Interviewer: The target is a GRAM domain-containing protein from Bacillaceae: MKETAVYDGLANVFKGKEAVGGKLYLTNDALIHKAHAANVQKEDVVIPLSEITGVTPKKSFMVLPNRLVVHTKDGQDFVFVVYKRDVWMEKLTNKLVVS

The starting minibinder is: HMSAKELKKASDFVIEFIQFHSDLGVIFGQMIEDAKKEGNKKAVKEVKEIVKLSLDALIAGLKASGSVIEQAPEKPLIKRMAKKTLRDYENLLQ

Predicted structure:
Amino acid sequence: MKETAVYDGLANVFKGKEAVGGKLYLTNDALIHKAHAANVQKEDVVIPLSEITGVTPKKSFMVLPNRLVVHTKDGQDFVFVVYKRDVWMEKLTNKLVVS
Amino acid sequence: HMSAKELKKASDFVIEFIQFHSDLGVIFGQMIEDAKKEGNKKAVKEVKEIVKLSLDALIAGLKASGSVIEQAPEKPLIKRMAKKTLRDYENLLQ
């Protein structure tokens, strides 16, 4: 892969109530979650930035500011758990506002 | 004795309790990774001590919830979530 992420970090993505561990990468074109190899889960989550209609914060248990919700054009939401949620929000919002 | 409604509410709380610790696991993992990138061995040790305390709390909470879990309509889901979260915590301590 010649293109690299402009920001990355550890992240869970929810599949229903269960979280799949991996890394979240923000590239110039997409938001990509790659599941850890040990998780047996094979499918990356690839969300083209052009398909994102919004990003909203979500608190875990009304206290932990560590979740973000990515909204897409087809109405599907992706819930990610990250450490620096507000940094992720800023990076994503900046990429989306450029459009 | 718990009613069916109270059992459902208690089992939902157990699910959220496990999810809370899973969220903390991501935070702790990133903190450890960041500290390692900076060569800060003291910070790695300090975060791992906090991870141990969080793991003890998770285990204690799961044990205290044993009766609720065994009766929960979502018992298989709860057990999968607990097993994964416990494994994630153990991996953080390696």

Where do they meet?

Designer: Binder helix 1 crosses target strand residues including N12, R67 and V81, and loop residues including F61, L64 and Y83. Helix 3 and the preceding loop meet target K17 and E18. All structures and binding effects here are computed estimates, untested by experiment. Each trial mutates the incumbent, the best design so far, and only improvements carry forward.

Interviewer: Hypothetically, would V26L+L77Y make binding worse or better?

Designer: Neither, by prediction. On helix 1, leucine keeps valine's contacts with target N12, V81 and V82 and adds L10 and A11. On helix 3, tyrosine hydrogen-bonds to the target K17 backbone but leaves E18. Binder Q19, S22 and K84 lose hydrogen bonds, perhaps cancelling the gains.

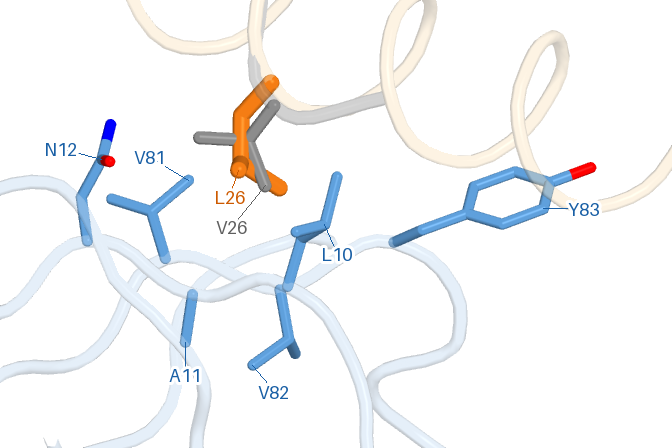
V26L beside target L10, A11, N12 and V81 to Y83, with the old side chain gray, the new orange and the target blue. In every panel, a dashed line is a polar contact in that particular model; only those that persist from model to model count as bonds in the text.

Interviewer: Does E74K+R80Q make it a weaker binder?

Designer: Yes, far weaker in the prediction, with no reliable pose. Binder E74, in the loop, and R80, on helix 3, form salt bridges with target K17 and E18. Reversing one charge and removing the other probably undoes that pairing.

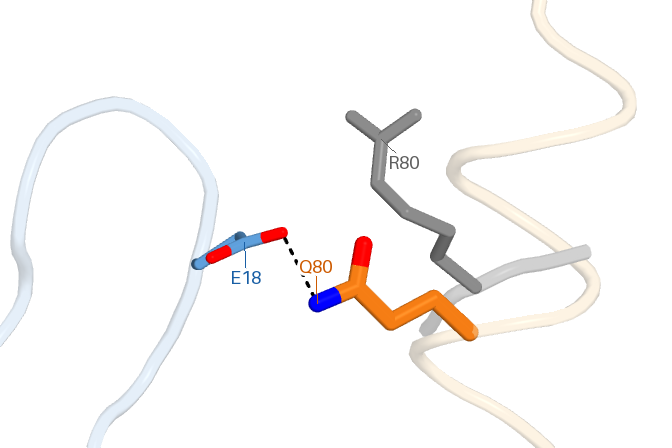
R80Q near target E18.

Interviewer: Would you expect L24E+K84R to help engagement?

Designer: No, it should hinder it badly, and the pose becomes uncertain. Binder L24 rests against target L64, a greasy neighbor ill suited to glutamate. Binder K84 hydrogen-bonds to the target A19 backbone, which arginine might manage too, but neither mutation is isolated.

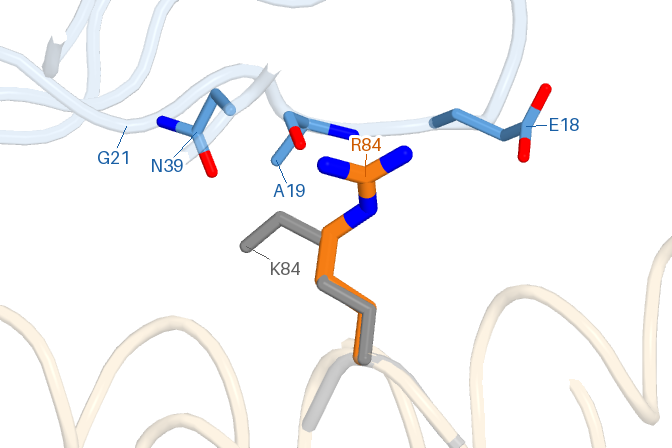
K84R overlaid on the earlier pose, with target E18, A19, G21 and N39.

Interviewer: Does H21F+S65M reduce the binder's hold?

Designer: No, the predicted hold is about the same. These positions, on helices 1 and 2, make no lasting target contact before or after, although binder R80 settles against target E18.

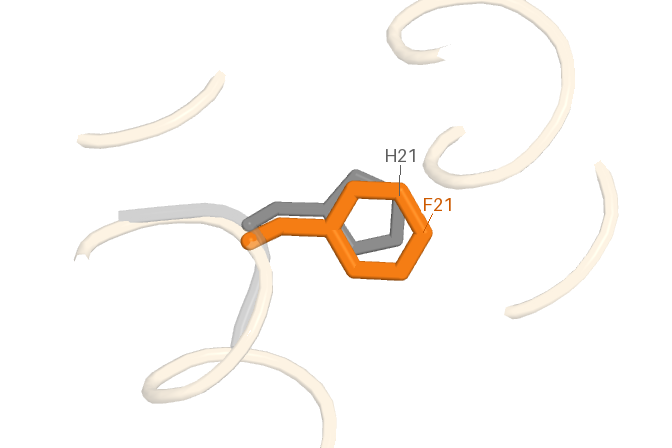
H21F, with no target residue close enough to draw.

Interviewer: What would you anticipate from E16Q+L77M?

Designer: A predicted improvement, giving a new incumbent. Position 16 on helix 1 still touches target F61, and 77 still touches K17 and E18. Binder M81 gains contact with E18, while binder L24 and K84 lose their L64 contact and A19 hydrogen bond. Flexible methionine may fit better, but the contacts don't settle the cause.

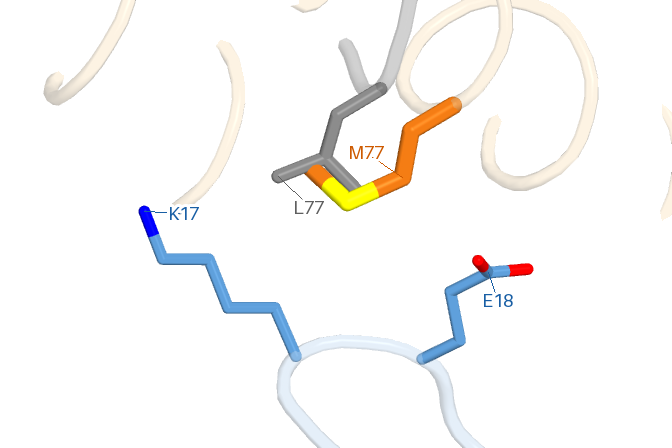
L77M beside target K17 and E18.

Interviewer: Would D23W make binding worse or better?

Designer: Far worse, the model suggests, with no dependable placement. Binder D23, midway along helix 1, hydrogen-bonds to target S60 and N66, touches V81 and forms a salt bridge with R67. Bulky, uncharged tryptophan seems unable to serve that polar pocket.

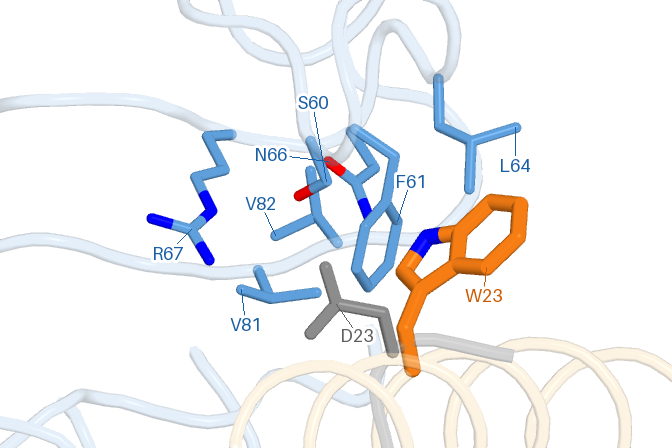
D23W among target S60, F61, L64, N66, R67, V81 and V82.

Interviewer: Does Q30H+K84E weaken binding?

Designer: Yes, severely by prediction, leaving the pose unresolved. Binder Q30 hydrogen-bonds to the target L10 backbone and leans on Y83, a reach histidine may lack. Binder K84 only grazes the target, but glutamate there could repel nearby target E18.

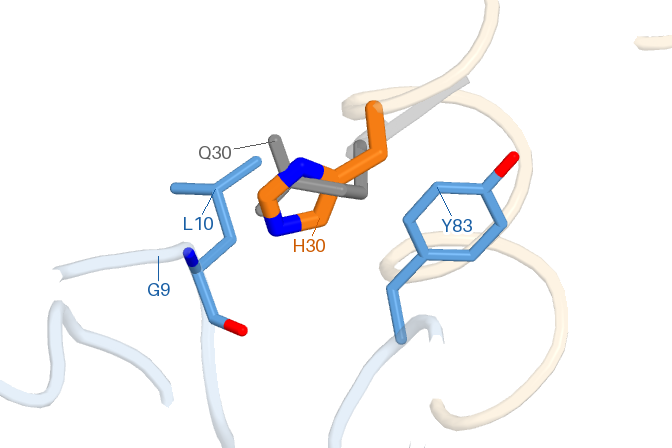
Q30H near target G9, L10 and Y83.

Interviewer: Would you expect V26Y+M81N to help?

Designer: No, it should hurt greatly, and no convincing complex emerges. Tyrosine may be too large for valine's seat against target N12, V81 and V82. On helix 3, shorter asparagine could forfeit methionine's contact with target E18.

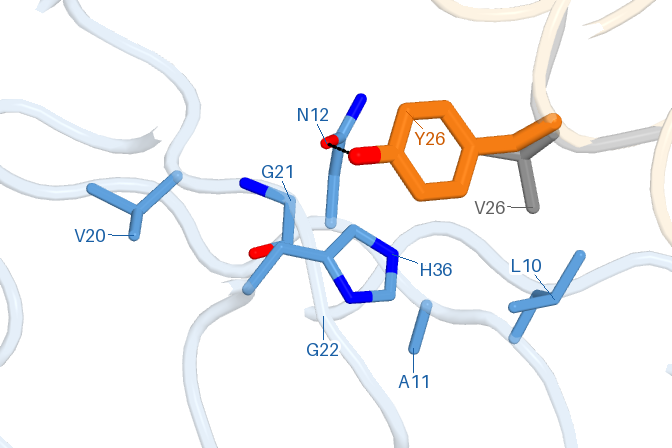
V26Y with target L10 to N12, V20 to G22, and H36.

Interviewer: Does Y89H reduce the hold?

Designer: No, the predicted hold is firmer, and this becomes the incumbent. Neither side chain at this helix 3 position steadily touches the target. Binder V26 gains contact with target A11, so the effect may be indirect.

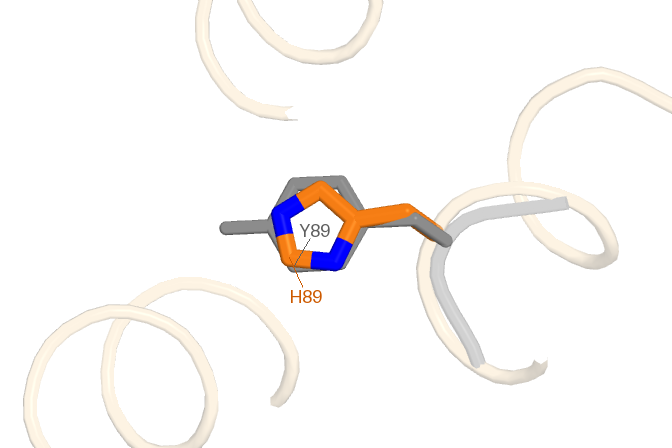
Y89H, with no target residue within drawing range.

Interviewer: What would you anticipate from R80T+M81K+R87Y?

Designer: A steep predicted decline, without a trustworthy pose. All lie on helix 3. Threonine cannot keep R80's salt bridge to target E18, and lysine puts charge where M81 nestles against it. Binder R87 merely brushes target A38. The lost bridge is a plausible culprit, though unproven.

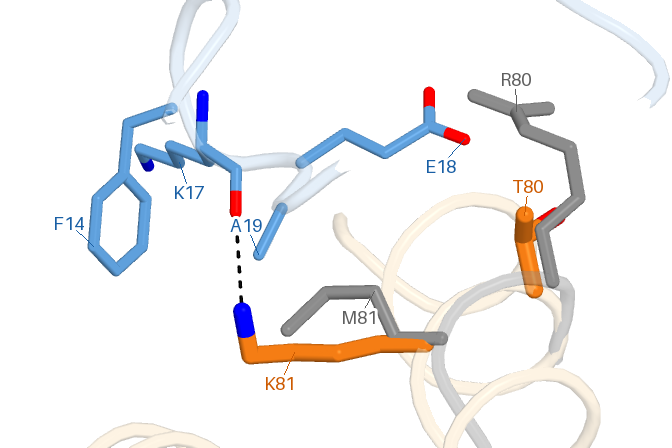
M81K and R80T near target F14, K17, E18 and A19.

Interviewer: Would V26D+I27K make binding worse or better?

Designer: Far worse, as modeled, with no settled pose. Binder V26 covers target L10 to N12, V81 and V82, while I27 lies against N66 and Y83. Burying charges on this uncharged surface is probably costly.

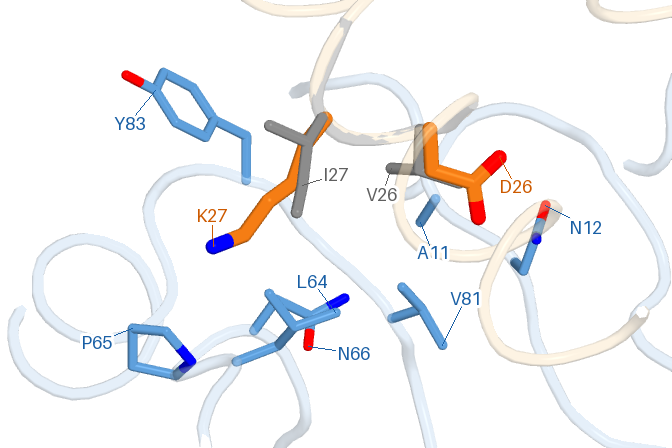
V26D and I27K overlaid on the earlier pose, with target A11, N12, L64 to N66, V81 and Y83.

Interviewer: Does D23Y+R87K make it a weaker binder?

Designer: Yes, much weaker by prediction, and its placement is doubtful. R87K conserves charge at the interface's fringe. D23Y removes the partner of target R67 and, like tryptophan, crowds a ring toward S60 and N66, making it the likelier cause.

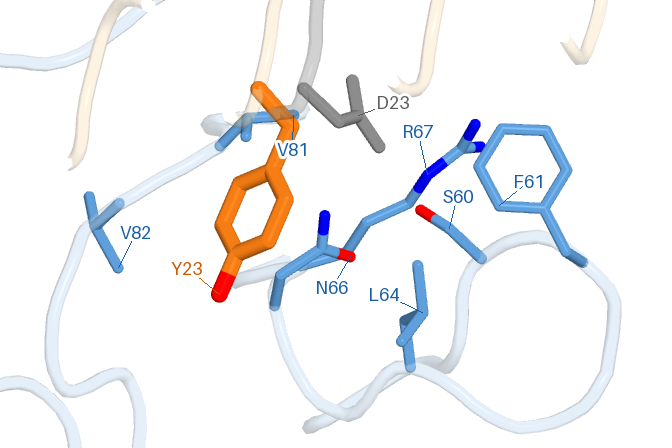
D23Y among target S60, F61, L64, N66, R67, V81 and V82.

Interviewer: Would you expect H21F+H89Y to help?

Designer: No, it should hinder engagement. Neither position has a steady target contact, but binder V26 loses target A11. That mirrors Y89H, pointing to the restored tyrosine, especially as H21F appeared in a neutral trial.

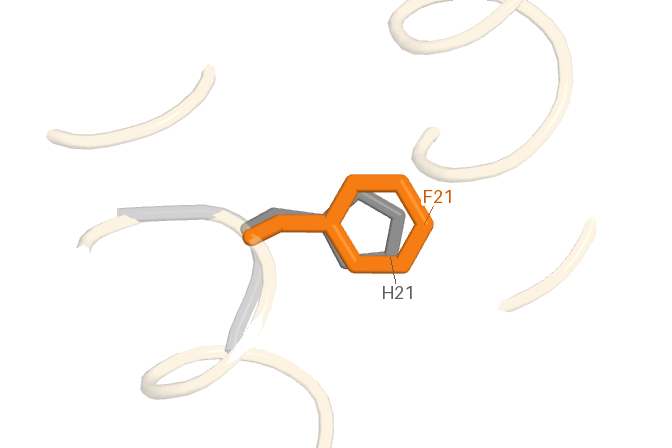
H21F, with no target residue near enough to show.

Interviewer: Does F20Y+V47I+M77L reduce the hold?

Designer: Yes, the predicted hold is reduced. On helix 1, tyrosine trades phenylalanine's contact with target F61 for V63, keeping L64. Position 47 on helix 2 stays off the interface, and 77 retains target K17 and E18. Binder L24 regains L64, while V26 loses A11. No single mutation can be blamed.

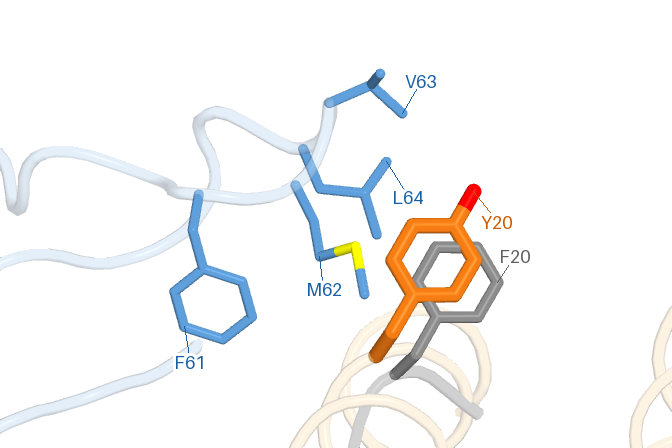
F20Y beside target F61 to L64.

Interviewer: What would you anticipate from Q19V+V26N+Q30F?

Designer: A large predicted decline, with no credible pose. Binder Q19 touches target F14, and Q19 and Q30 hydrogen-bond to the backbone of target K17 and L10, respectively. Valine and phenylalanine side chains cannot make those bonds, and asparagine makes position 26 polar against target V81 and V82.

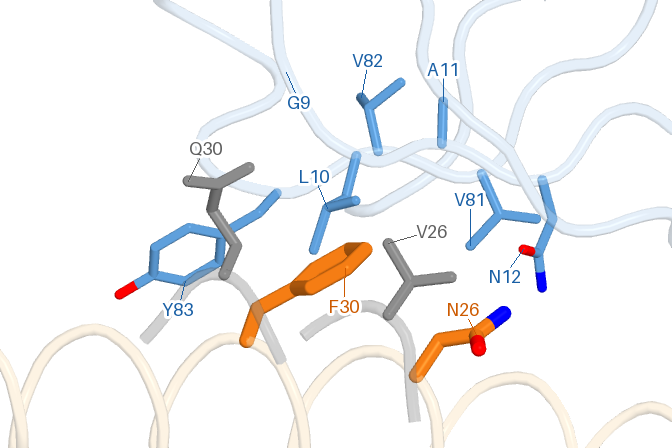
V26N and Q30F with target G9 to N12 and V81 to Y83.

Interviewer: Would D34Q make binding worse or better?

Designer: Far worse in the model, which cannot place the binder reliably. D34, late in helix 1, forms a salt bridge with the target's K84. Glutamine stays polar but is longer and neutral, suggesting the charge matters.

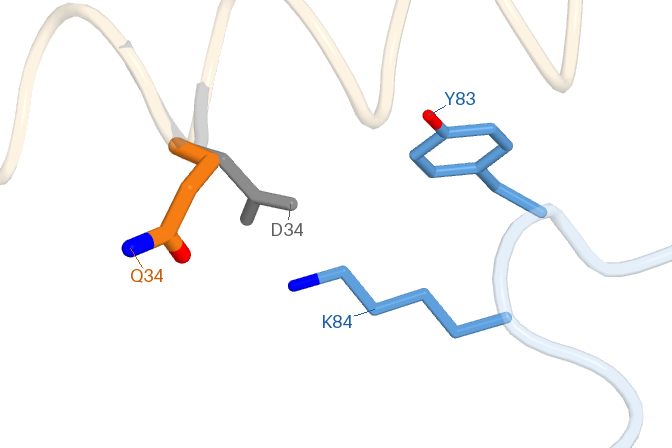
D34Q overlaid on the earlier pose, near target Y83 and K84.

Interviewer: Does Q16E+F20D make it a weaker binder?

Designer: No, it is predicted to be stronger, and becomes the incumbent. Phenylalanine lay against target F61 and L64. Aspartate touches F61 and M62, hydrogen-bonds to their backbone and to S60, and forms a salt bridge with R67. Binder D23 gives up its S60 bond. Binder F13 and E16 now rest on F61, which Q16 only skimmed, and L24 regains L64. The polar network probably helps, though the mutations arrive together.

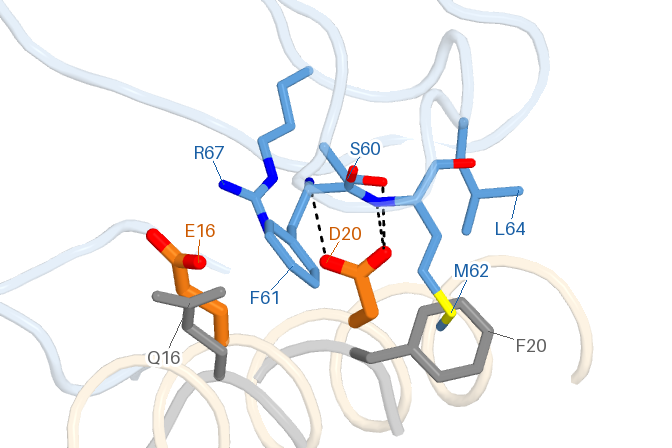
F20D and Q16E with target S60, F61, M62, L64 and R67.

Interviewer: Would you expect D23E+L24K to help?

Designer: No, it should hinder engagement greatly. Glutamate keeps the salt bridge with target R67 and contacts with N66 and V81, but loses the N66 hydrogen bond. Lysine scarcely reaches target L64, and binder K8 approaches the like-charged target K17. Keeping the charge at 23 is apparently not enough in this pairing.

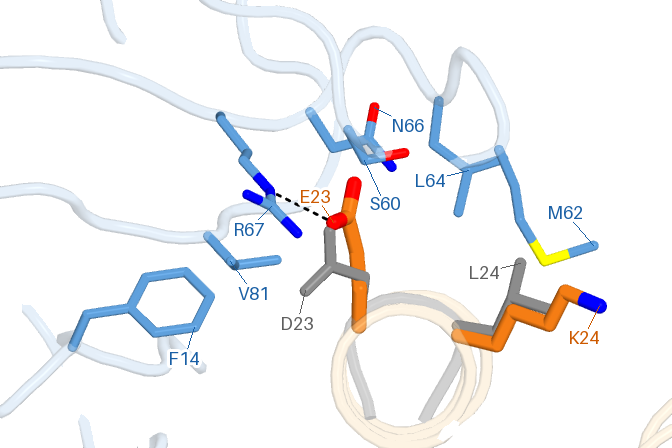
D23E and L24K with target F14, S60, M62, L64, N66, R67 and V81.

Interviewer: Does S11A+E16L+P76A reduce the hold?

Designer: No, the predicted hold is firmer, so these carry forward. Leucine replaces glutamate against target F61, plausibly a better match for the ring, and binder D20 sits closer against target S60. Positions 11 and 76 have no steady target contact either way, but alanine may stabilize helices 1 and 3. The credit cannot be divided.

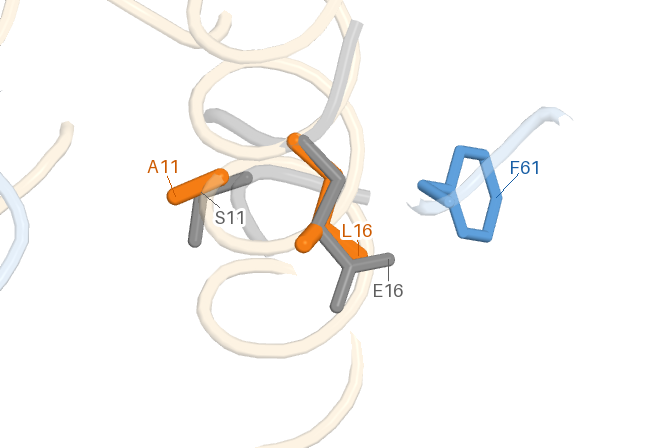
E16L and S11A with target F61.

Interviewer: Which design is best overall?

Designer: That one, carrying S11A+E16L+F20D+P76A+L77M+Y89H. It is predicted to bind far better than the start, with a confidently modeled interface.

Its sequence is: HMSAKELKKAADFVILFIQDHSDLGVIFGQMIEDAKKEGNKKAVKEVKEIVKLSLDALIAGLKASGSVIEQAPEKAMIKRMAKKTLRDHENLLQ

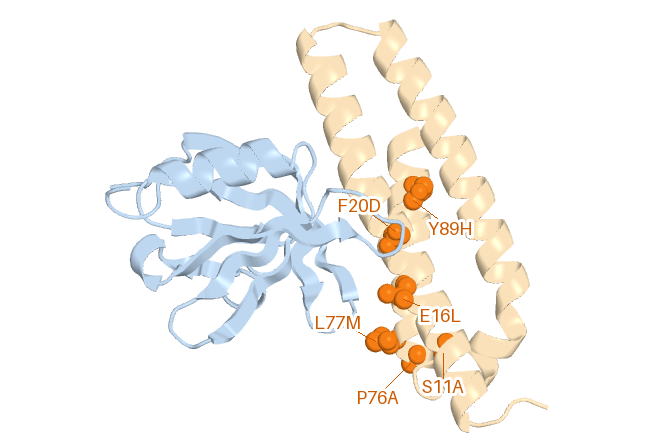
The final complex, with the target pale blue, the binder pale orange and side chains differing from the start as orange spheres.

Interviewer: What does this target want from a binder?

Designer: The predictions favor short acids at binder positions 20 and 23, facing target S60, N66 and R67. Around them go hydrophobic side chains: 13 and 16 against target F61, 24 against L64, a modest aliphatic at 26 against V81 and V82, and 27 and 31 against Y83. Glutamines at 19 and 30 bond to the target backbone, and serine at 22 to N12.

At the edges, they favor binder D34, E74 and R80 opposite target K84, K17 and E18, with methionines at 77 and 81 alongside E18. Away from the interface, histidine beats tyrosine at 89.

They argue against aromatic rings at 23, charges at 24, 26 or 27, and removing the edge salt bridges. Only D23W and D34Q isolate those penalties, so the other warnings are inferences from combined mutations.